# A minibinder against a transcobalamin-like domain

The starting design was a helical minibinder of 93 residues, modelled against a transcobalamin-like C-terminal domain-containing protein from Bacillota.

Target sequence: MSIVGDEEHGTILAATEVEVEKGDSVLDLLKRITRGNKVQMEFSGAKGFAYVEGIDNLYEFDRGAESGWMYRVNGEFPSKSAGAYTVTPGDTIEWLYTLDLGKDLGAKAP

Starting design: MGLKELFDRLYRAIVRYPPSRGERFMERVERFLDSDEPEDDEALVDELAEIFGGDPELRELIRLMIRVAPYAPGFPMMYHRLSVGLEEARRAQ

Predicted starting complex, target first:
Amino acid sequence: MSIVGDEEHGTILAATEVEVEKGDSVLDLLKRITRGNKVQMEFSGAKGFAYVEGIDNLYEFDRGAESGWMYRVNGEFPSKSAGAYTVTPGDTIEWLYTLDLGKDLGAKAP
Amino acid sequence: MGLKELFDRLYRAIVRYPPSRGERFMERVERFLDSDEPEDDEALVDELAEIFGGDPELRELIRLMIRVAPYAPGFPMMYHRLSVGLEEARRAQ
């Protein structure tokens, strides 16, 4: 799992392997890796409506009304909340800060 | 209509009603988002629209929301923003 913020924050966490336990969500892995690397993280909600509000003191809305955190699994942006995405061992997970609701990251609706 | 515009319109339409209706709406949508079971989309749309007395504008906006939920990468972000906005409007009333 990696974590990349905006231009000022840069790479907050370089690609790091995380042990996957049965039933782990993407959010469960984020909690584990940020705690283990002493990276600040805040989220609200639960399961299918959980949302990661901030990582390393970089928060949604900090870079405009369309800014916030998104995650990508195996190169694709899921429509599910990170709290509802069950991880499979071998999955590559990237946390990315967007400036424009994912357009700058290539996350487009069909 | 883009995802941001959809949720902006949902917000504006919902805040015209007493705050308890927005709360019921969010509780029902939470159950949908947390469920692994298939749902009948039109039945869900009807159920959600009935919270607002069958308001035809809200019915259409809700149908669009349900239709894009399995496909839109920005959906969790936009739903989160809607829920925060409705909470803030409730506190202001």

All structures and outcomes described here were predicted computationally, and none was measured.

The binder laid helix 5 across the target's strands and neighbouring loops, making contact from Pro76 through Arg81. Helix 2 met the target loop spanning Lys47 to Phe49, the end of helix 4 and the following loop lay by target Phe77 and Ser79, and helix 1 reached target Glu66 and Leu101. Each mutant was made from, and compared with, the best design at that point, called the template.

## Helix 5 and its approaches

The first mutant was Ala72Leu/Arg81Glu. Binder Ala72, in the loop, had grazed target Ser79, while Arg81 had rested against target Phe61 and hydrogen-bonded to the backbone of Ala65 and Ser67. The pair severely compromised predicted affinity, and no reliable binding pose emerged. Glutamate cannot donate arginine's hydrogen bonds and may have been repelled by target Glu60, although the leucine could also have contributed.

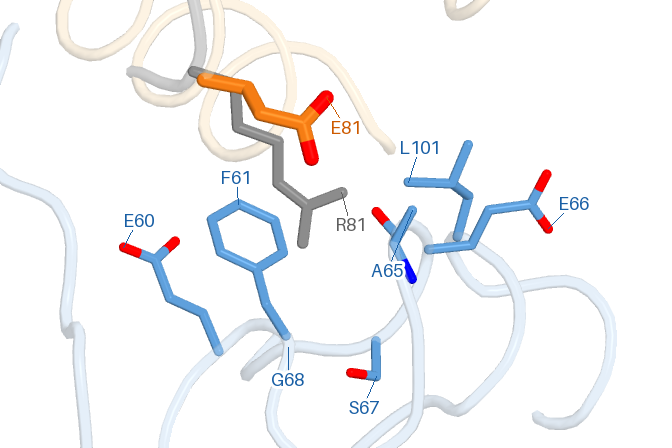
Arg81Glu near target Glu60, Phe61, Ala65 and Ser67, with the old side chain gray, the new one orange and target residues blue. In every panel, a dashed line is a polar contact in that particular model; the text follows the consensus of the predictions, so the two can differ.

His80Lys/Arg81Phe replaced the same arginine along with its neighbour, which had lain against target Tyr51 and Glu53 and hydrogen-bonded to Glu60. The combination appeared highly detrimental to modelled binding. The binder's placement became uncertain. Phenylalanine has no side-chain donors and lysine lacks histidine's flat ring, so either replacement could have disrupted this polar patch.

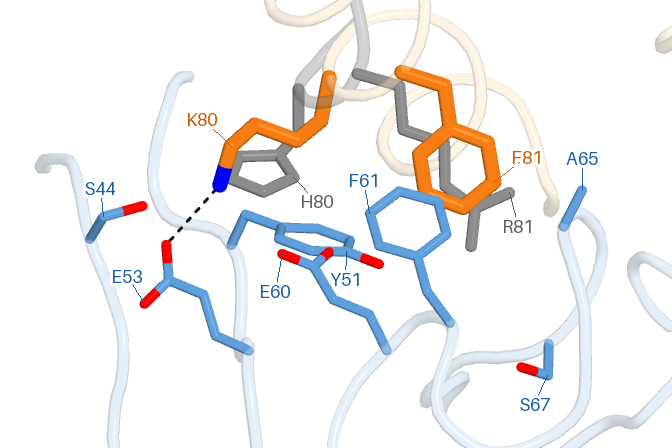
His80Lys/Arg81Phe beside target Tyr51, Glu53, Glu60 and Phe61.

Gly74Ala added a methyl group at the start of helix 5, where glycine had only brushed target Met70. The predicted interaction gained strength, and this mutant became the template. Ala74 made light contact with target Met70 and Leu101, and binder Leu3 now met target Pro110. With so little direct contact, alanine may have helped mainly by steadying the helix.

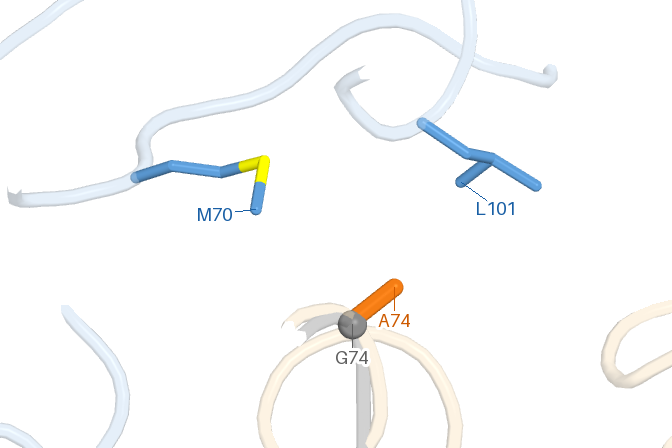
Gly74Ala next to target Met70 and Leu101.

Lys4Leu/Pro76Asp altered a helix 1 lysine that had touched target Glu66 and Leu101, and a helix 5 proline seated on target Ser79 and Ser81. Computed binding was greatly impaired, with no dependable pose. Pressing a charge into the proline's seat was a plausible cost, but the two replacements were not separated.

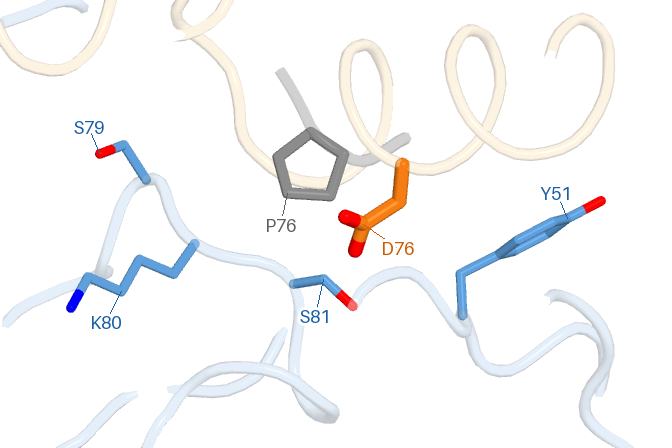
Pro76Asp with target Tyr51, Ser79, Lys80 and Ser81.

Phe75Ile changed a helix 5 residue that had made only marginal contact with target Ser79. The replacement sharply compromised expected affinity, and the binder could not be placed reliably. Target contacts did not explain this. The ring may have supported the binder's own fold in a way that the smaller, β-branched isoleucine could not.

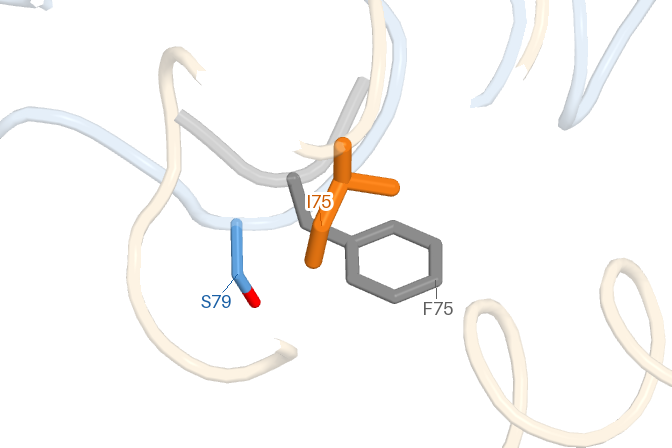
Phe75Ile near target Ser79.

Pro73Tyr/Phe75His revisited that phenylalanine together with the loop proline, which in the template lay against target Phe77, Ala107 and Lys108. The pair appeared very damaging to predicted binding and yielded no trustworthy pose. Losing proline's rigidity could have loosened the loop, and the more polar histidine may, like isoleucine, have been a poor stand-in for phenylalanine.

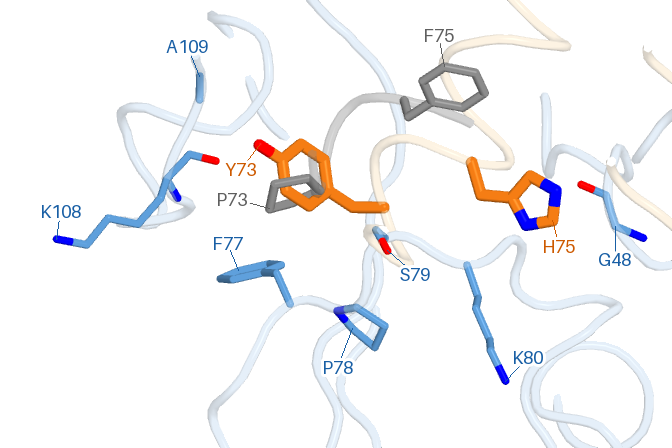
Pro73Tyr/Phe75His laid onto the template's pose, near target Phe77, Ser79 and Lys108.

## Helices 1, 2 and 4 alongside helix 5

Lys4Ala trimmed the side chain that had reached target Glu66 and Leu101. The modelled interaction kept roughly the strength of the template, which was retained. Ala4 just skimmed target Leu101, and binder Met77 picked up a contact with target Gly68. The lysine's charge and length therefore seemed to contribute little.

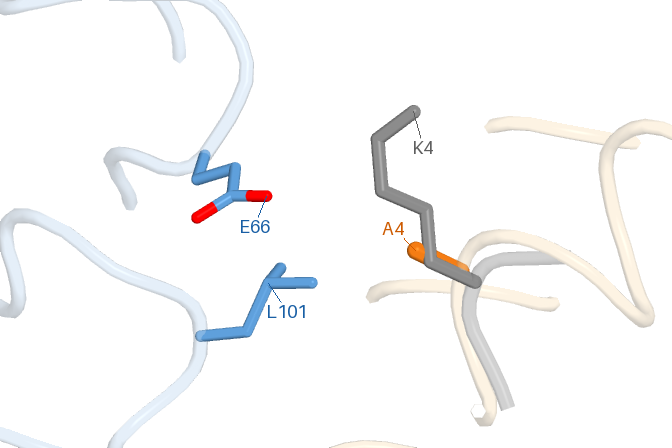
Lys4Ala beside target Glu66 and Leu101.

Asp34Ala/Ala74Gly restored glycine near target Met70 and Leu101 and removed a helix 2 aspartate that had contacted target Lys47 and Phe49 and hydrogen-bonded to the backbone of Gly48. Predicted binding was heavily impaired, and the pose was unresolved. The reversion presumably surrendered the earlier gain, while alanine could not have accepted the carboxylate's hydrogen bond.

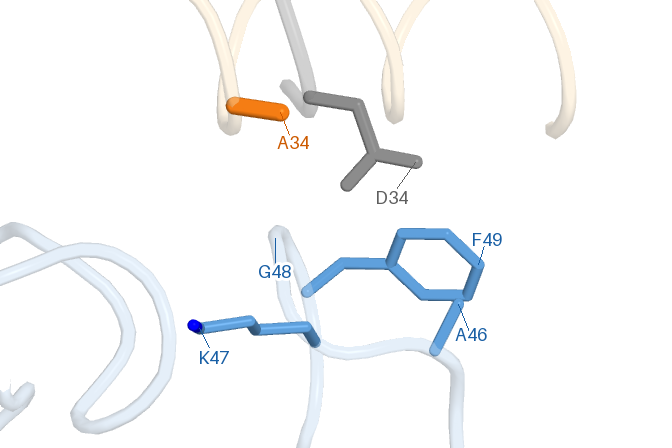
Asp34Ala by target Ala46, Lys47, Gly48 and Phe49.

Ala69Gly/Arg81Leu changed a helix 4 alanine whose backbone had hydrogen-bonded to target Ser79. It also removed the arginine, which in this template added a salt bridge with target Glu60 to its earlier contacts. The replacements badly compromised computed affinity, leaving no well-defined complex. Leucine offers neither charge nor side-chain hydrogen bonds, and glycine may have frayed helix 4.

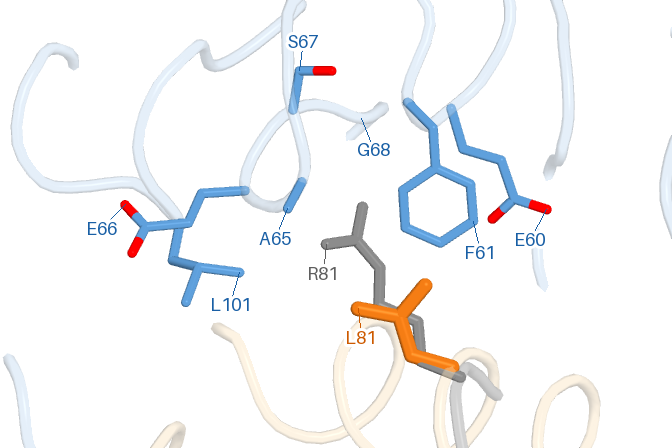
Arg81Leu among target Glu60, Phe61, Ala65 and Ser67.

Pro76His replaced only the proline seated on target Ser79 and Ser81. It appeared strongly detrimental to predicted binding, and no pose could be assigned with confidence. The site probably suited a compact, nonpolar ring, and proline's fixed backbone is also well suited to the first turn of a helix.

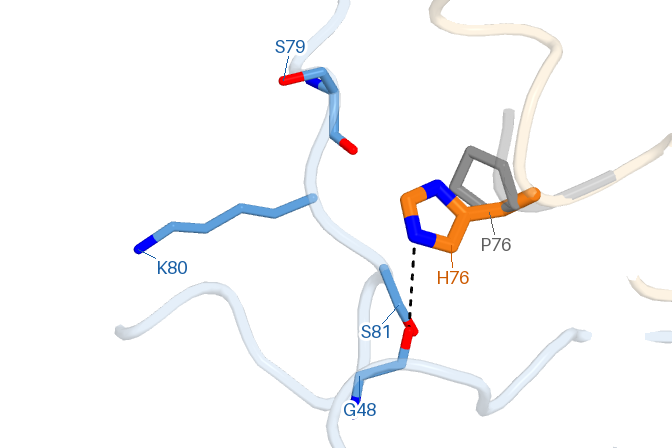
Pro76His with target Gly48, Ser79, Lys80 and Ser81.

Leu3Ile/Ala69Leu reshaped the helix 1 residue touching target Pro110 and enlarged the alanine whose backbone bonded to target Ser79. The computed interaction lost a great deal of strength against the template, and the binding mode became unclear. Leucine may have crowded the end of helix 4, though an effect of the isoleucine could not be excluded.

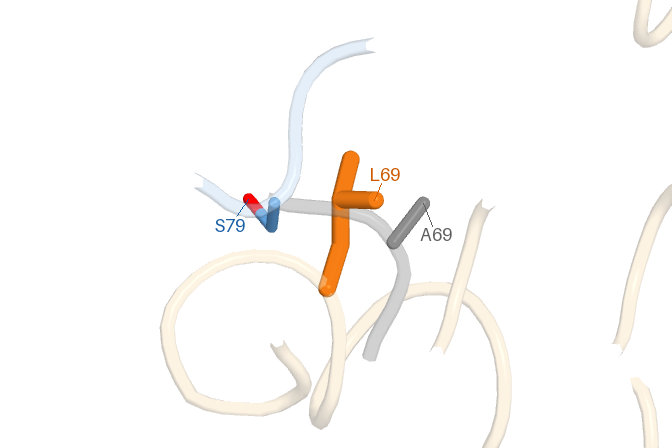
Ala69Leu next to target Ser79.

## Around target Phe49

Glu30Asn/Ser83Arg changed a helix 2 glutamate that had leaned on target Phe49 and a helix 5 serine with no persistent target contact. Predicted binding was greatly improved, and both replacements entered the template. Asn30 and Arg83 each lay against target Phe49, while a contact between binder Ala72 and target Pro110 disappeared. Arginine's reach and flat, charged end may have suited the aromatic ring, but its share of the gain was not isolated.

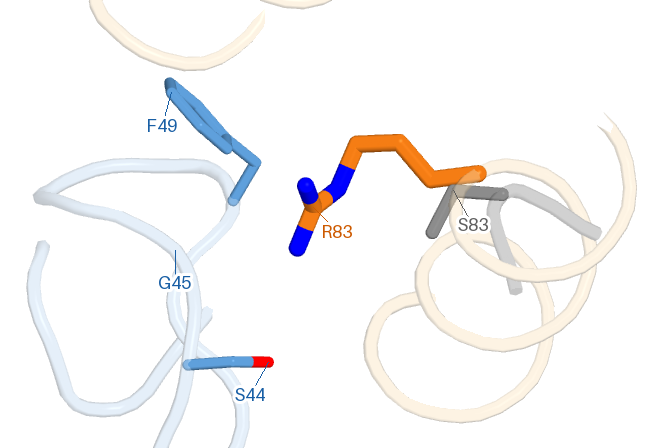
Ser83Arg near target Ser44, Gly45 and Phe49.

Tyr79Ala/Arg83Val shortened two helix 5 side chains that had both touched target Phe49. The pair deeply compromised modelled affinity. Both new residues still reached the ring, as binder Met26 and Leu33 now did, and binder Asp36 formed a salt bridge with target Lys80. However, binder Asp34 left the ring and Lys4 left target Glu66. Small side chains probably covered Phe49 poorly, and the added contacts did not compensate.

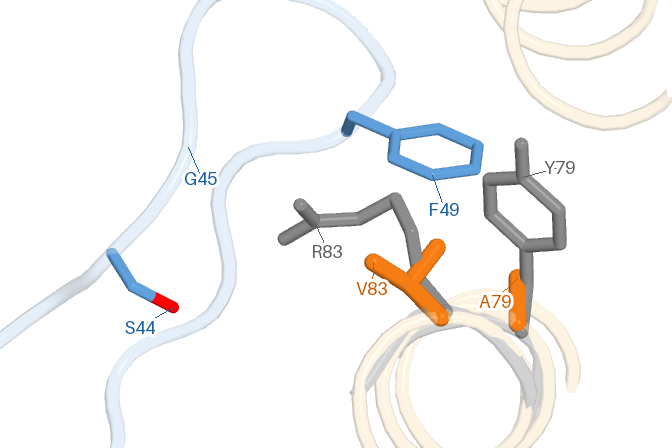
Tyr79Ala/Arg83Val by target Ser44, Gly45 and Phe49.

Leu33Phe/Arg83Lys enlarged the helix 2 residue lying on target Gly48 and exchanged the arginine on target Phe49 for another cation. This appeared very harmful to computed binding. Phe33 kept the leucine's contact, but Lys83 scarcely reached the target ring. Positive charge alone thus seemed a poor substitute for the guanidinium group, although the bulk of Phe33 might also have hurt.

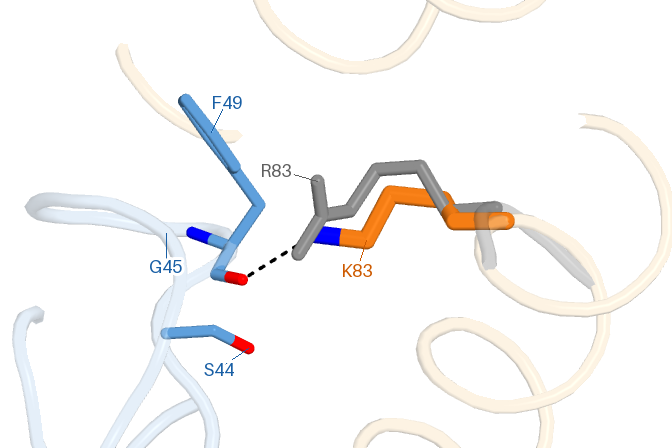
Arg83Lys beside target Ser44, Gly45 and Phe49.

## Helix 1 and the loop after helix 4

Lys4Arg/Tyr71Trp replaced the lysine on target Glu66 and Leu101 and a loop tyrosine in glancing contact with target Ser79. The predicted interaction lost strength against the template. Arg4 formed a salt bridge with target Glu66 but no longer rested on Leu101, and Trp71 met target Pro110. An exposed salt bridge often earns little against the cost of shedding water, and tryptophan may have been too bulky for the loop.

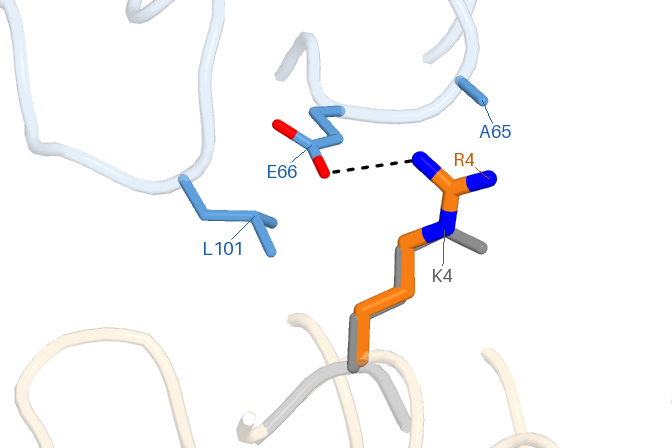
Lys4Arg with target Ala65, Glu66 and Leu101.

Val68Ala/Tyr71Ile changed the same tyrosine by target Ser79, plus a helix 4 valine that had no lasting contact with the target. Expected binding was improved, and the mutant became the template. Ile71 settled against target Pro110, while Ala68 stayed out of the interface. A compact hydrophobic group may have fitted that proline well, or alanine may have stabilised helix 4. Tryptophan had also reached the proline, so that contact alone did not explain the gain.

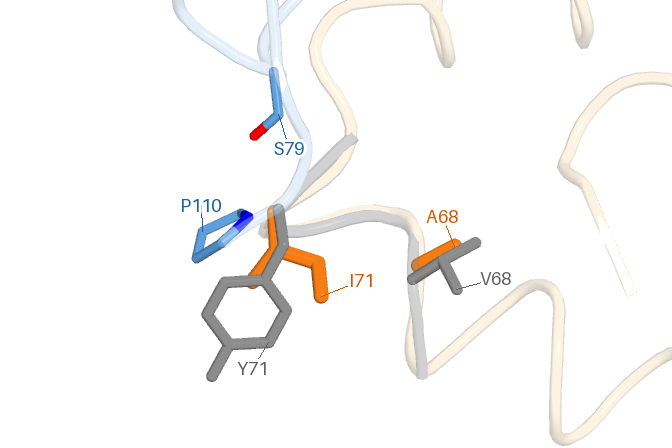
Val68Ala/Tyr71Ile with target Ser79 and Pro110.

## Helix 1 and the contact face of helix 5

Lys4Arg/Pro76Phe replaced the lysine, by now resting only on target Leu101, and the proline on target Ser79 and Ser81. The pair drastically compromised predicted affinity. Arg4 again paired with target Glu66, and Phe76 spread across target Ser79, Lys80 and Ser81. Binder Ala72, Ala74 and His80 gained contacts, but Ala69 lost its backbone hydrogen bond to target Ser79, and binder Asp34 and Pro73 parted from target Lys47 and Lys108, respectively. The large ring probably shifted the binder, consistent with the result for histidine at this position, though Arg4 may have added to the loss.

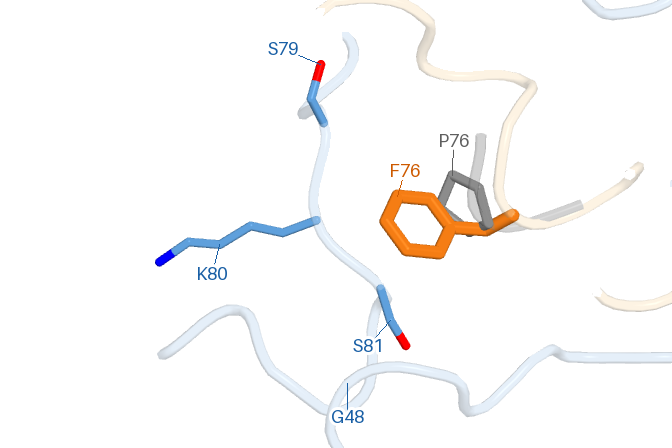
Pro76Phe by target Gly48, Ser79, Lys80 and Ser81.

Lys4Val/His80Tyr changed that lysine and the histidine lying among target Tyr51, Glu53 and Glu60. Modelled binding was severely impaired. Val4 still touched target Leu101, and Tyr80 contacted all of the histidine's partners but hydrogen-bonded to Glu53 instead of Glu60. Binder Met77 lost target Met70 and binder Met78 lost target Leu101, although Ala74 drew closer to that leucine. Since position 4 had tolerated alanine, the likelier cause was the longer tyrosine displacing helix 5.

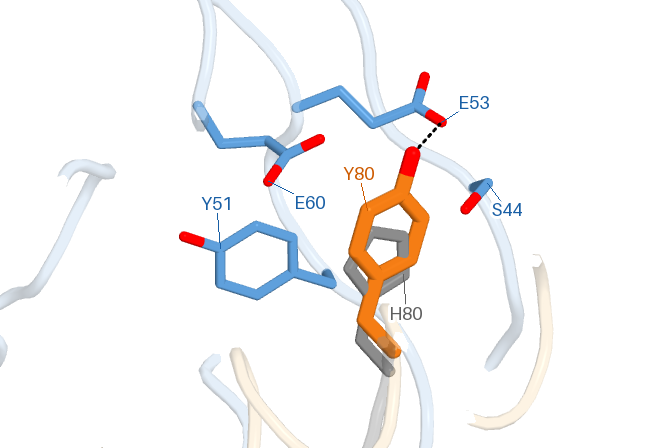
His80Tyr among target Ser44, Tyr51, Glu53 and Glu60.

## The whole interface

The best design carried Glu30Asn/Val68Ala/Tyr71Ile/Gly74Ala/Ser83Arg. It was predicted to bind far better than the starting design, and its interface was modelled with confidence.

Final sequence: MGLKELFDRLYRAIVRYPPSRGERFMERVNRFLDSDEPEDDEALVDELAEIFGGDPELRELIRLMIRAAPIAPAFPMMYHRLRVGLEEARRAQ

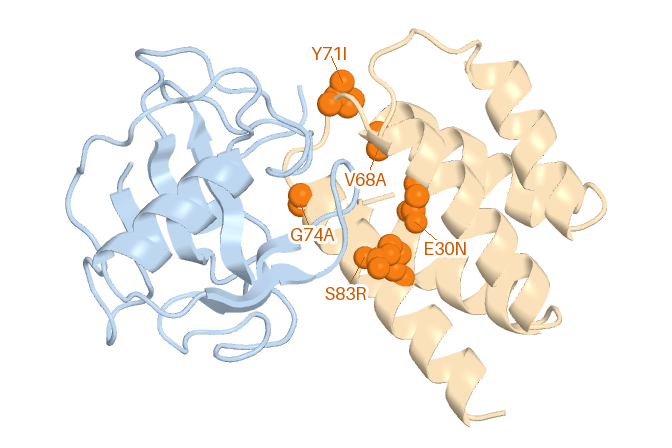
The final complex, with the target pale blue, the binder pale orange and side chains that differ from the start as orange spheres.

The predictions favored a closely seated helix 5. That meant compact Pro76 on target Ser79 and Ser81, and flexible, hydrophobic Met77 and Met78 over target Tyr51, Met70 and Leu101. Binder His80 and Arg81 supplied the donors and positive charge for target Glu60 and the nearby backbone. Around target Phe49, the favored arrangement had large, flat-ended Tyr79 and Arg83 alongside Asn30, with binder Asp34 hydrogen-bonded to the backbone of target Gly48.

Leading into helix 5, the predictions favored Ala68 with Ile71, a small Ala69, rigid Pro73, helix-forming Ala74 and aromatic Phe75, with the backbone of binder Ala69 and Pro70 bonded to target Ser79. The binder's Lys4 side chain seemed dispensable.

They disfavored mutants with bulky or charged residues at binder position 76, substitutes for Phe75, His80 or Arg81, or shorter side chains at 79 and 83, although much of that evidence came from paired replacements. Extra contacts and new salt bridges did not by themselves signal stronger predicted binding.